Researcher: The target is the nucleoid-associated protein from a Gracilibacteria bacterium, possibly one domain of it.

Target sequence: MDLSQAGKLMKLQQDAMKIKKELENTIIEAEVGGLVISVNGEMKVEKVEFETLDLIPGLSQSQKEALEKAILESVNKGVKKSQELASEKMQGVMGQMGLNIPGMS

Starting antibody Fv, heavy chain (H:) then light chain (L:), each numbered sequentially from its first residue: VH: QVQLVQSGGEVKKPGASVKVSCKASGYTKVPVIFSWVRQAPGQGLEWMGWIDRVISATKYAQKVQGRVSMTIDTHTSTANMELRSLRSDDTAVYYCAKLTDVVSENGYHYMIRVWGQGTTVTVSS VL: DVVMTQSPLSLPVTLGQPASISCRSSQSLVDSDGTNLLSWFQQRPGQSPRRLIYKASNRVSGVPDRFSGSGSGTDFTLKISRVEAEDVGVYYCMQYLQTSLTFGGGTKVEIK

The two are predicted to dock like this:
Amino acid sequence: MDLSQAGKLMKLQQDAMKIKKELENTIIEAEVGGLVISVNGEMKVEKVEFETLDLIPGLSQSQKEALEKAILESVNKGVKKSQELASEKMQGVMGQMGLNIPGMS
Amino acid sequence: QVQLVQSGGEVKKPGASVKVSCKASGYTKVPVIFSWVRQAPGQGLEWMGWIDRVISATKYAQKVQGRVSMTIDTHTSTANMELRSLRSDDTAVYYCAKLTDVVSENGYHYMIRVWGQGTTVTVSS
Amino acid sequence: DVVMTQSPLSLPVTLGQPASISCRSSQSLVDSDGTNLLSWFQQRPGQSPRRLIYKASNRVSGVPDRFSGSGSGTDFTLKISRVEAEDVGVYYCMQYLQTSLTFGGGTKVEIK
């Protein structure tokens, strides 16, 4: 990689980081069957909310909150592992092409 | 818990414009789907329109079509509604509301879950 | 646009007695999954609206169980089993089957 290509990749990395920050700052809510999930633009679940106890009969308010937390954490751990796998595959392709972008994770 | 905080009340003359701001504040992220609803003194709720940045679309109620603009600025975490060519019958409390996408095979259904505190706009000569 | 019609416009109620508010839509509010896309809001004097009921009959968490919603298709009812002083205000139905959101005209609940 020559110096001109290195400069273009550095600018691309800076632009990607700006977009990443913008996406982290957004929130989208979706509702199905009384379950509301809030997701940011970086595919991280920020909140899980059962809108009524009728969907989870027999649970106390504290048990509802614990379930919401468990769902949130389980989904985010699964999504993070999926992203790590995708990043590993992408780094393999970039290595075969002689590209290795610093700070791309 | 998203909280919506709106700009302060305004008094305007007929023919002027007003811009009402709505900020998602506290520790919450910036919503990208907003609606505006107004309420004239002693009257009911009147939907004005929505903006959805996910699909890059707006929709406005017929009564205000051509006079209203809605935007969301993710850098300032602010939704804005501008109403131009004000008339005395635009005197109302203006509410912003965050919309939730109700998932459906038949397209988009927008549910209101959270309202702002309201902004009083008075249009008088 | 879907026209939403509420009755009565004014509902004076004795403390502890039931109240019933009607909402009618100009067309069916049933979605493809069989749910009715209608919400009920309460607006206390000097406050912004607050959601009570979603999808016609589901009470939002934290809303007192004296509030209930019923109905389907074009005819919907909000009931308060025992009116309390804090229930004074205006109640609105809203359809969200269409993206042009429309509200009923409101029902003012007062203690007589």

Everything here, structures and outcomes alike, is computed; none of these antibodies has been made or tested, so every effect on binding is a prediction.

Researcher: The first mutant is H:T100D + H:D101H + H:R113K, all in CDR-H3. How does it compare with the starting design?

Modeller: Predicted affinity falls sharply, so the starting design remains the current lead. There, H:T100 hydrogen-bonds to the target's E29 and also touches A30, H:D101 pairs backbone to backbone with target E29 and E31, and H:R113 forms salt bridges with target E29, E49 and E51. In the mutant the loop is no longer placed with confidence, so no new contacts can be read. One likely factor is charge: H:T100D sets an acid beside an already acidic stretch of the target. The three replacements come together, though, so none can be blamed alone.

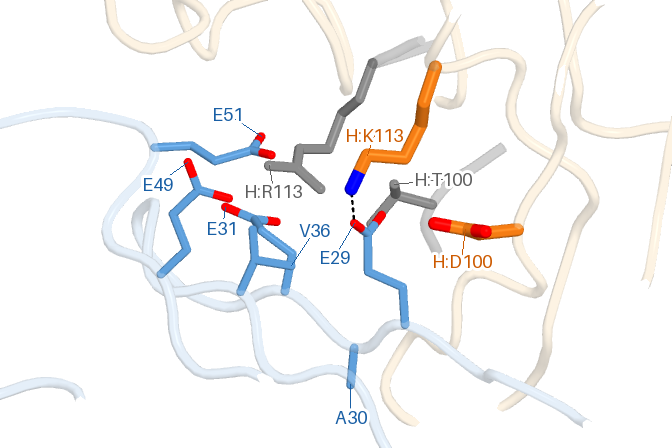
Close-up of H:R113K and H:T100D with target residues E29, A30, E31, V36, E49 and E51; old side chains are gray, new ones orange and the target's blue. Throughout, dashed lines are the polar contacts of just the one model drawn; a bond that most other predictions lack is treated as absent in the text.

Researcher: Next, H:T28N + H:T100V + H:D101Y, one replacement in CDR-H1 and two in CDR-H3. What happens?

Modeller: Predicted affinity rises, and this mutant becomes the current lead. H:V100 gives up the hydrogen bond to target E29 but rests against E29, A30 and E31. H:Y101 keeps the backbone pairing with target E29 and E31, while its ring adds contacts with I28 and A30. Position 28 has no steady contact before or after. The gain probably reflects nonpolar and aromatic surface meeting I28 and A30, with an acid removed from an acidic neighborhood, but the replacements are not separated.

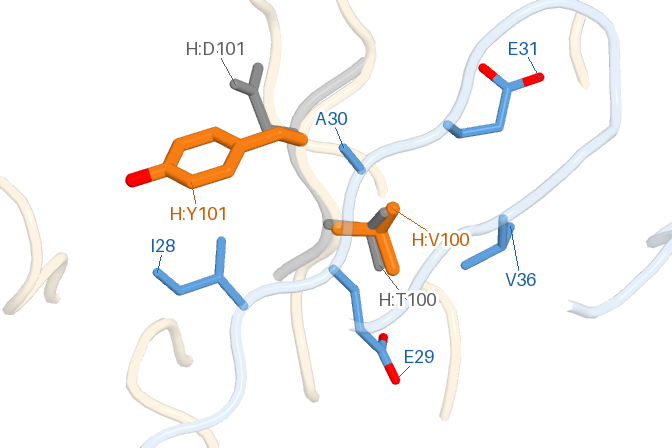
Close-up of H:T100V and H:D101Y with target residues I28, E29, A30, E31 and V36.

Researcher: From that lead, H:V30P + H:R53P + H:Y101P puts a proline in each heavy-chain CDR. Does it hold up?

Modeller: No, it scores far below the current lead, which stays. In the lead, H:V30 pairs through its backbone with target N25 and I27, H:R53 has a salt bridge with target E22, and H:Y101 combines backbone pairing with ring contacts. None of the three prolines is confidently placed against the target. Proline lacks the backbone N–H of other residues, which may weaken pairing at positions 30 and 101, and at 53 it removes a positive charge facing an acid. How the loss divides among them is unknown.

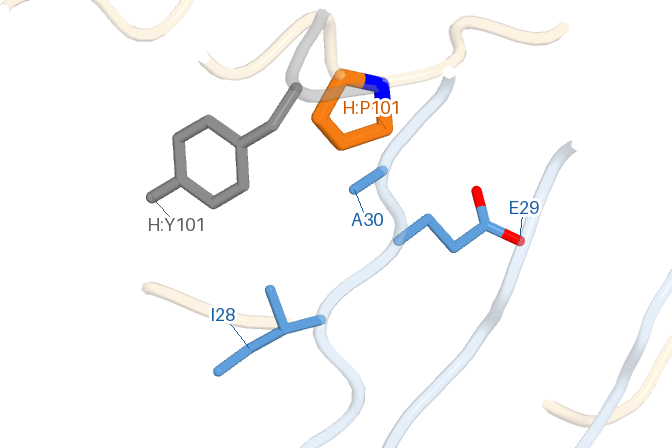
Close-up of H:Y101P with target residues I28, E29 and A30.

Researcher: On the light chain, L:Y54N + L:R59Y changes a framework residue and one in CDR-L2. What is the result?

Modeller: Predicted affinity is essentially unchanged, and the current lead stays. L:Y54 lies against target G34, E51 and T52; L:N54 keeps only a slight contact with E31. L:Y59 retains the hydrogen bond to target T52, which the binder makes through its backbone, so that bond can survive a new side chain. Meanwhile H:R113 gains contact with target E51, which may offset part of what L:Y54 gives up.

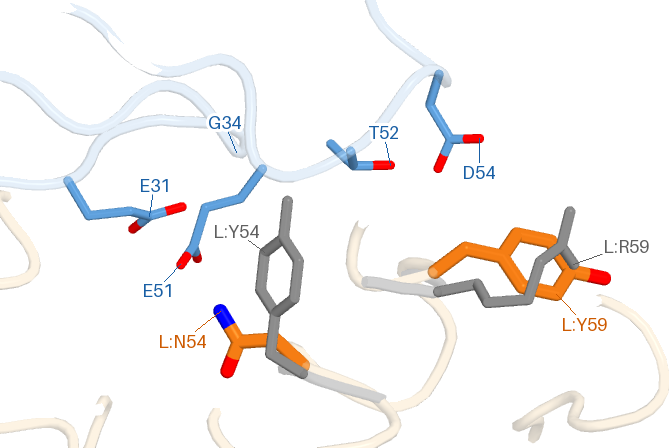
Close-up of L:Y54N and L:R59Y with target residues E31, G34, E51, T52 and D54.

Researcher: Now H:P31F + H:V102A, in CDR-H1 and CDR-H3. Better or worse?

Modeller: Better: predicted affinity is higher, and this mutant takes over as the current lead. H:P31 only grazes target I27, whereas H:F31 lies firmly against it. Position 102 makes a marginal contact with target E31 either way, and L:S61 now touches E51. A large aromatic side chain suits a nonpolar residue like I27, which could explain the rise, although H:V102A comes along with it.

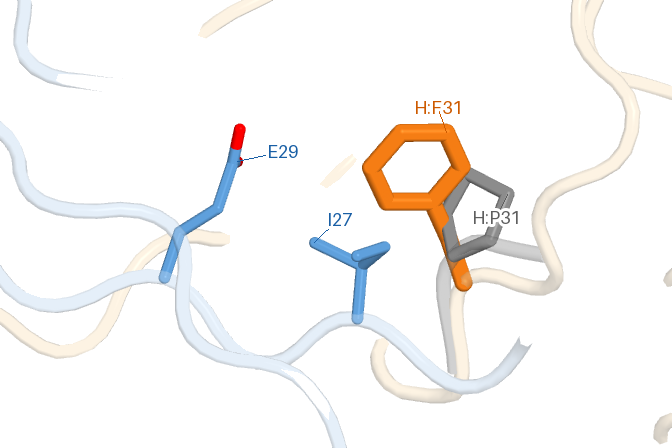
Close-up of H:P31F with target residues I27 and E29.

Researcher: H:V32P + H:V103I alters the same two loops. Where does that land?

Modeller: Level with the current lead, which is kept. H:P32 still rests on target T26, as H:V32 does. H:I103 keeps its backbone pairing with target E31 and its contact with V32, and its longer side chain also reaches A30. At the same time H:Y101 loses its own contact with A30, so the mutant may simply be trading one nonpolar contact for another.

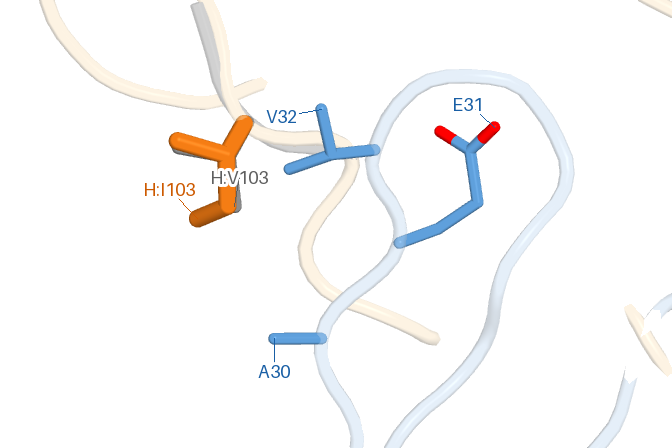
Close-up of H:V103I with target residues A30, E31 and V32.

Researcher: H:A57K + H:G107Y + L:T35I covers CDR-H2, CDR-H3 and CDR-L1. Any effect?

Modeller: No real change in predicted affinity, so the current lead stands. None of these residues has a steady target contact, before or after. The likely reason is just that: the new charge, ring and nonpolar side chain have nothing on the target to engage.

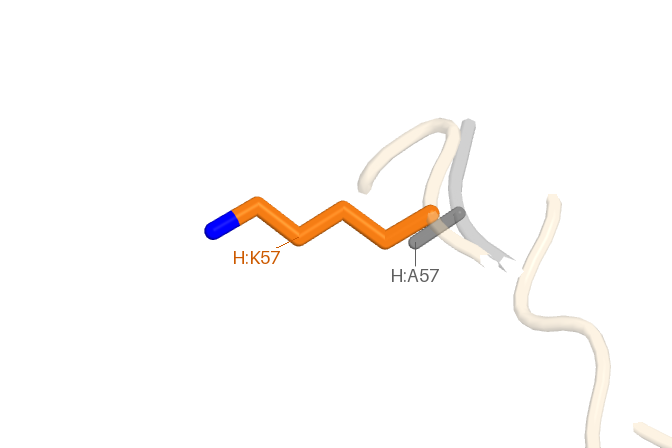
Close-up of H:A57K, with no target residue close enough to be drawn.

Researcher: H:N28T + H:F31P + H:Y101P, then, with two prolines again. How does it score?

Modeller: Far below the current lead, which stays. H:T28 has the same faint contact with target N25 as H:N28. H:P31 slips back to grazing I27. H:P101 touches target E29 and still pairs with E31, but loses the backbone pairing with E29 and the ring's contacts with I28 and A30. H:V103 also loses its backbone pairing with E31. Proline's missing N–H and ring probably both matter at 101, though H:F31P may contribute.

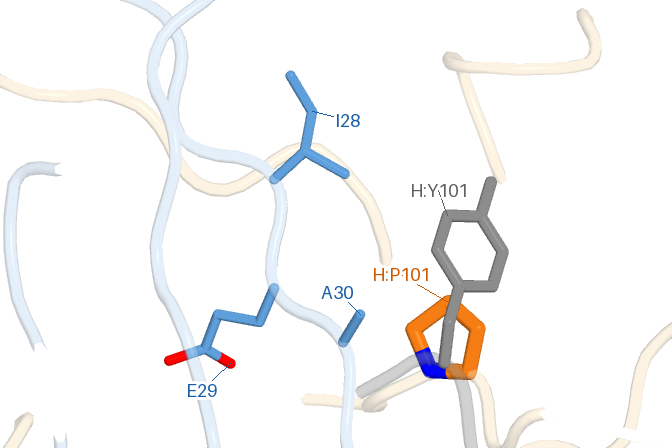
Close-up of H:Y101P with target residues I28, E29 and A30.

Researcher: H:Y101A + L:S61H keeps a normal backbone at 101 and enlarges a CDR-L2 side chain. What follows?

Modeller: Predicted affinity falls, and the current lead stays. H:A101 keeps the backbone pairing with target E29 and E31 but loses the side-chain contacts with I28 and A30. L:H61 keeps its backbone pairing with target E51, touches L53 and K64 as well, and gains a hydrogen bond to Q61. Those additions do not make up the difference, which suggests that the tyrosine ring does work the backbone alone cannot.

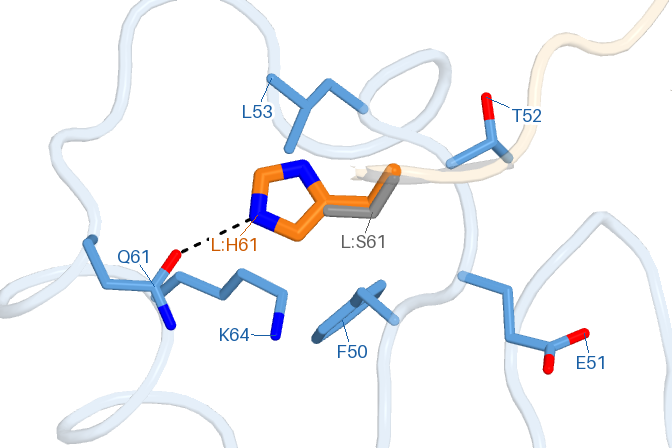
Close-up of L:S61H with target residues F50, E51, T52, L53, Q61 and K64.

Researcher: The same light-chain replacement returns in H:K29R + L:S61H. Does its new partner matter?

Modeller: This time the mutant matches the current lead, which remains in place. H:R29 keeps the salt bridge with target E46 and the contacts with N25 and I27, as expected when one positive side chain replaces another. L:H61 makes the same contacts as in the previous mutant. Since L:S61H is tolerated here, the earlier drop more likely comes from H:Y101A.

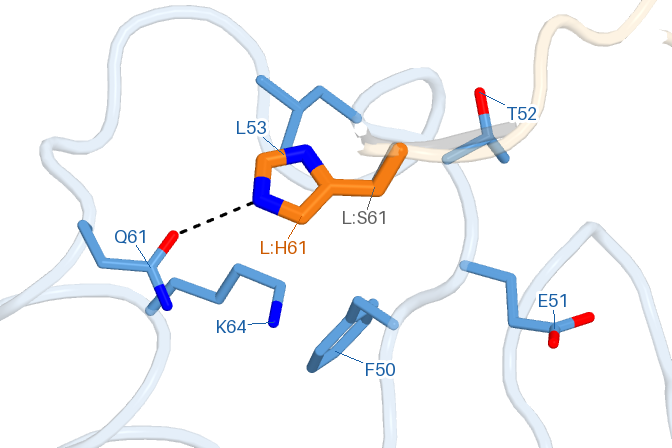
Close-up of L:S61H with target residues F50, E51, T52, L53, Q61 and K64.

Researcher: H:F31G + H:V100I strips one side chain and extends another. Which way does it go?

Modeller: Neither way: predicted affinity holds steady, and the current lead stays. H:G31 nearly loses target I27. H:I100 keeps E29 and reaches V36, but leaves A30 and E31. Around them, H:V32 gains I28, H:T74 gains E22, and L:Y54 swaps its contact with G34 for a hydrogen bond to E31, while L:S61 no longer touches E51. These contacts don't show which changes balance out. Still, the result casts doubt on how much the ring at 31 contributes.

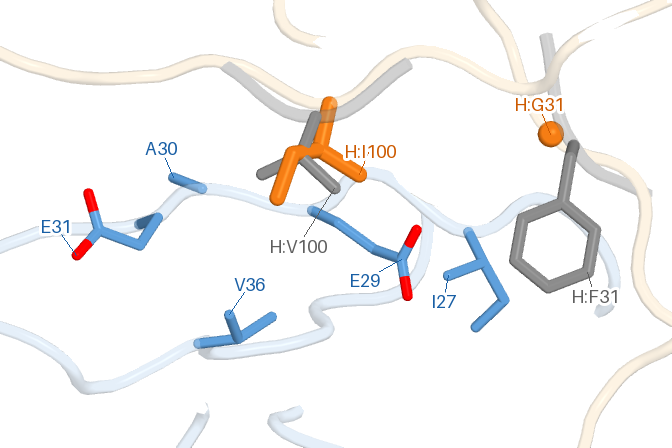
Close-up of H:V100I and H:F31G with target residues I27, E29, A30, E31 and V36.

Researcher: H:N28I + H:F31Y keeps a ring at 31. Does that move anything?

Modeller: Hardly; the mutant scores about level with the current lead, which is retained. H:Y31 lies against target I27 just as H:F31 does, and H:I28 has the same faint contact with N25. Both rings are large and aromatic, so the added hydroxyl probably makes little difference.

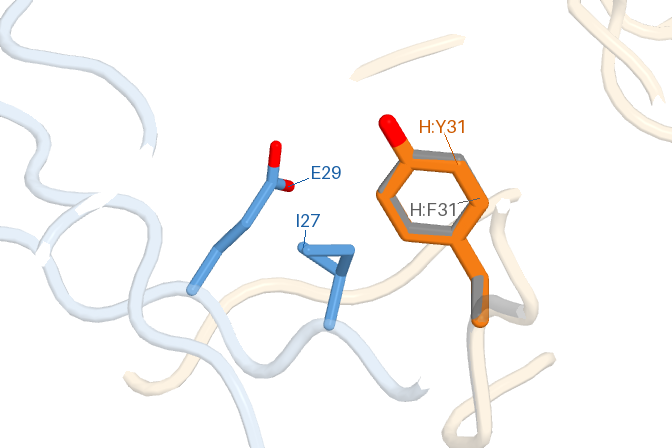
Close-up of H:F31Y with target residues I27 and E29.

Researcher: H:I33L + H:Y110R + L:L101Y touches CDR-H1, CDR-H3 and CDR-L3. What is predicted?

Modeller: Predicted affinity rises, and this mutant becomes the current lead. Yet none of the three positions has a steady target contact, before or after. Elsewhere, H:R53 forms a salt bridge with target E22, H:T74 also touches E22, and H:V32 shifts from T26 to I28. Against that, H:V100 loses E31 and L:Y54 loses G34. The salt bridge suits an acidic target residue, but the contacts don't explain how these replacements bring it about, or which one matters.

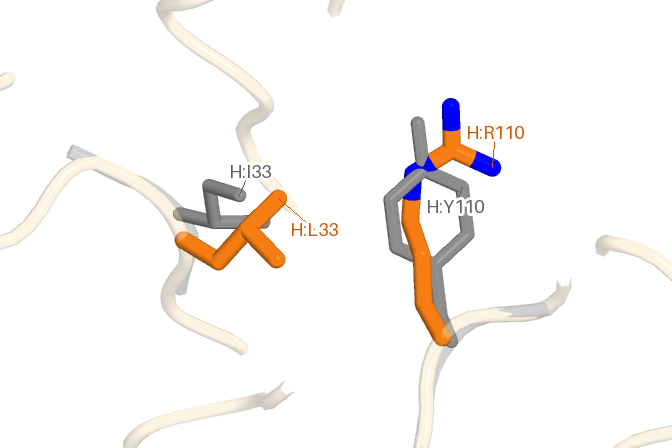
Close-up of H:I33L and H:Y110R, with no target residue close enough to be drawn.

Researcher: From there, H:V30L + H:Y101T + H:M111I. How does it fare?

Modeller: It scores below the current lead, which stays. H:L30 keeps its backbone pairing with target N25 and I27 and adds T26. H:T101 keeps its backbone pairing with E29 and E31 but loses I28 and A30, and H:I111 has only a slight contact with E31, where H:M111 sits firmly. H:V100 regains E31, but H:V103 loses V32 and L:Y54 loses E51. L:S61 trades L53 for E51. Losing the ring at 101 is again a plausible cause, though H:M111I may share in it.

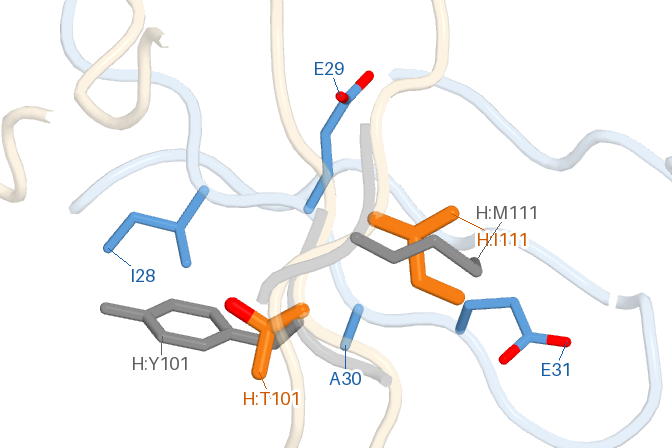
Close-up of H:Y101T and H:M111I with target residues I28, E29, A30 and E31.

Researcher: Which design finishes best, and how far has it come?

Modeller: The H:I33L + H:Y110R + L:L101Y mutant, which also carries H:T28N, H:P31F, H:T100V, H:D101Y and H:V102A. Its predicted affinity is far higher than the starting design's, though its modelled interface is only moderately confident.

Final design, heavy chain then light chain: VH: QVQLVQSGGEVKKPGASVKVSCKASGYNKVFVLFSWVRQAPGQGLEWMGWIDRVISATKYAQKVQGRVSMTIDTHTSTANMELRSLRSDDTAVYYCAKLVYAVSENGYHRMIRVWGQGTTVTVSS VL: DVVMTQSPLSLPVTLGQPASISCRSSQSLVDSDGTNLLSWFQQRPGQSPRRLIYKASNRVSGVPDRFSGSGSGTDFTLKISRVEAEDVGVYYCMQYLQTSYTFGGGTKVEIK

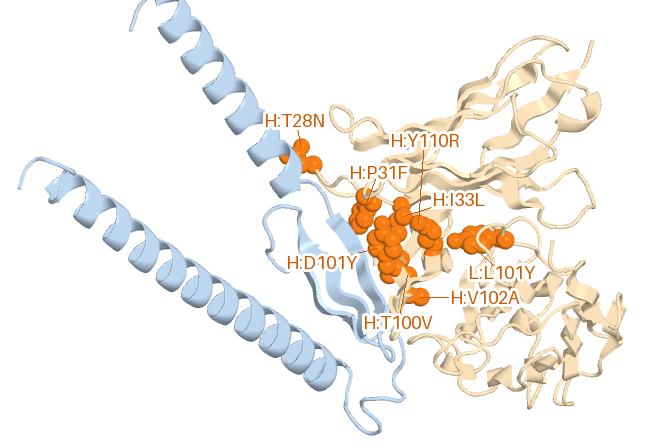
The whole final complex, with the target pale blue, the binder pale orange and the side chains that differ from the start shown as orange spheres.

Researcher: So what does this target want from a binder?

Modeller: The predictions favor a CDR-H3 that pairs with the target's strand around E29 and E31 and also covers its nonpolar side chains. Position H:101 is the clearest case. It wants an aromatic side chain over I28 and A30 on a backbone free to pair; alanine, threonine and proline all appear in mutants that score lower, with proline in the two sharp drops. H:100 accepts valine or isoleucine, while an acid there appears only in a mutant that fails badly.

The target's many glutamates call for positive charge. H:K29, H:R53, H:K98, H:R113, L:R51 and L:K55 all form salt bridges in the final model. Arginine also serves at H:29, but H:K98, L:R51 and L:K55 are never varied, so their importance is inferred from contacts alone. H:R113K and H:R53P occur only in mutants with sharp losses, alongside other replacements.

Other positions are more forgiving. At H:31 phenylalanine and tyrosine score alike, and even glycine holds level when paired with H:V100I. Proline is tolerated at H:32, while at H:30 it appears only in a failed group. L:54, L:59 and L:61 each accept a replacement without clear loss. What the predictions advise against is acid facing the glutamates, proline where the backbone pairs with the strand, and trimming the ring at H:101.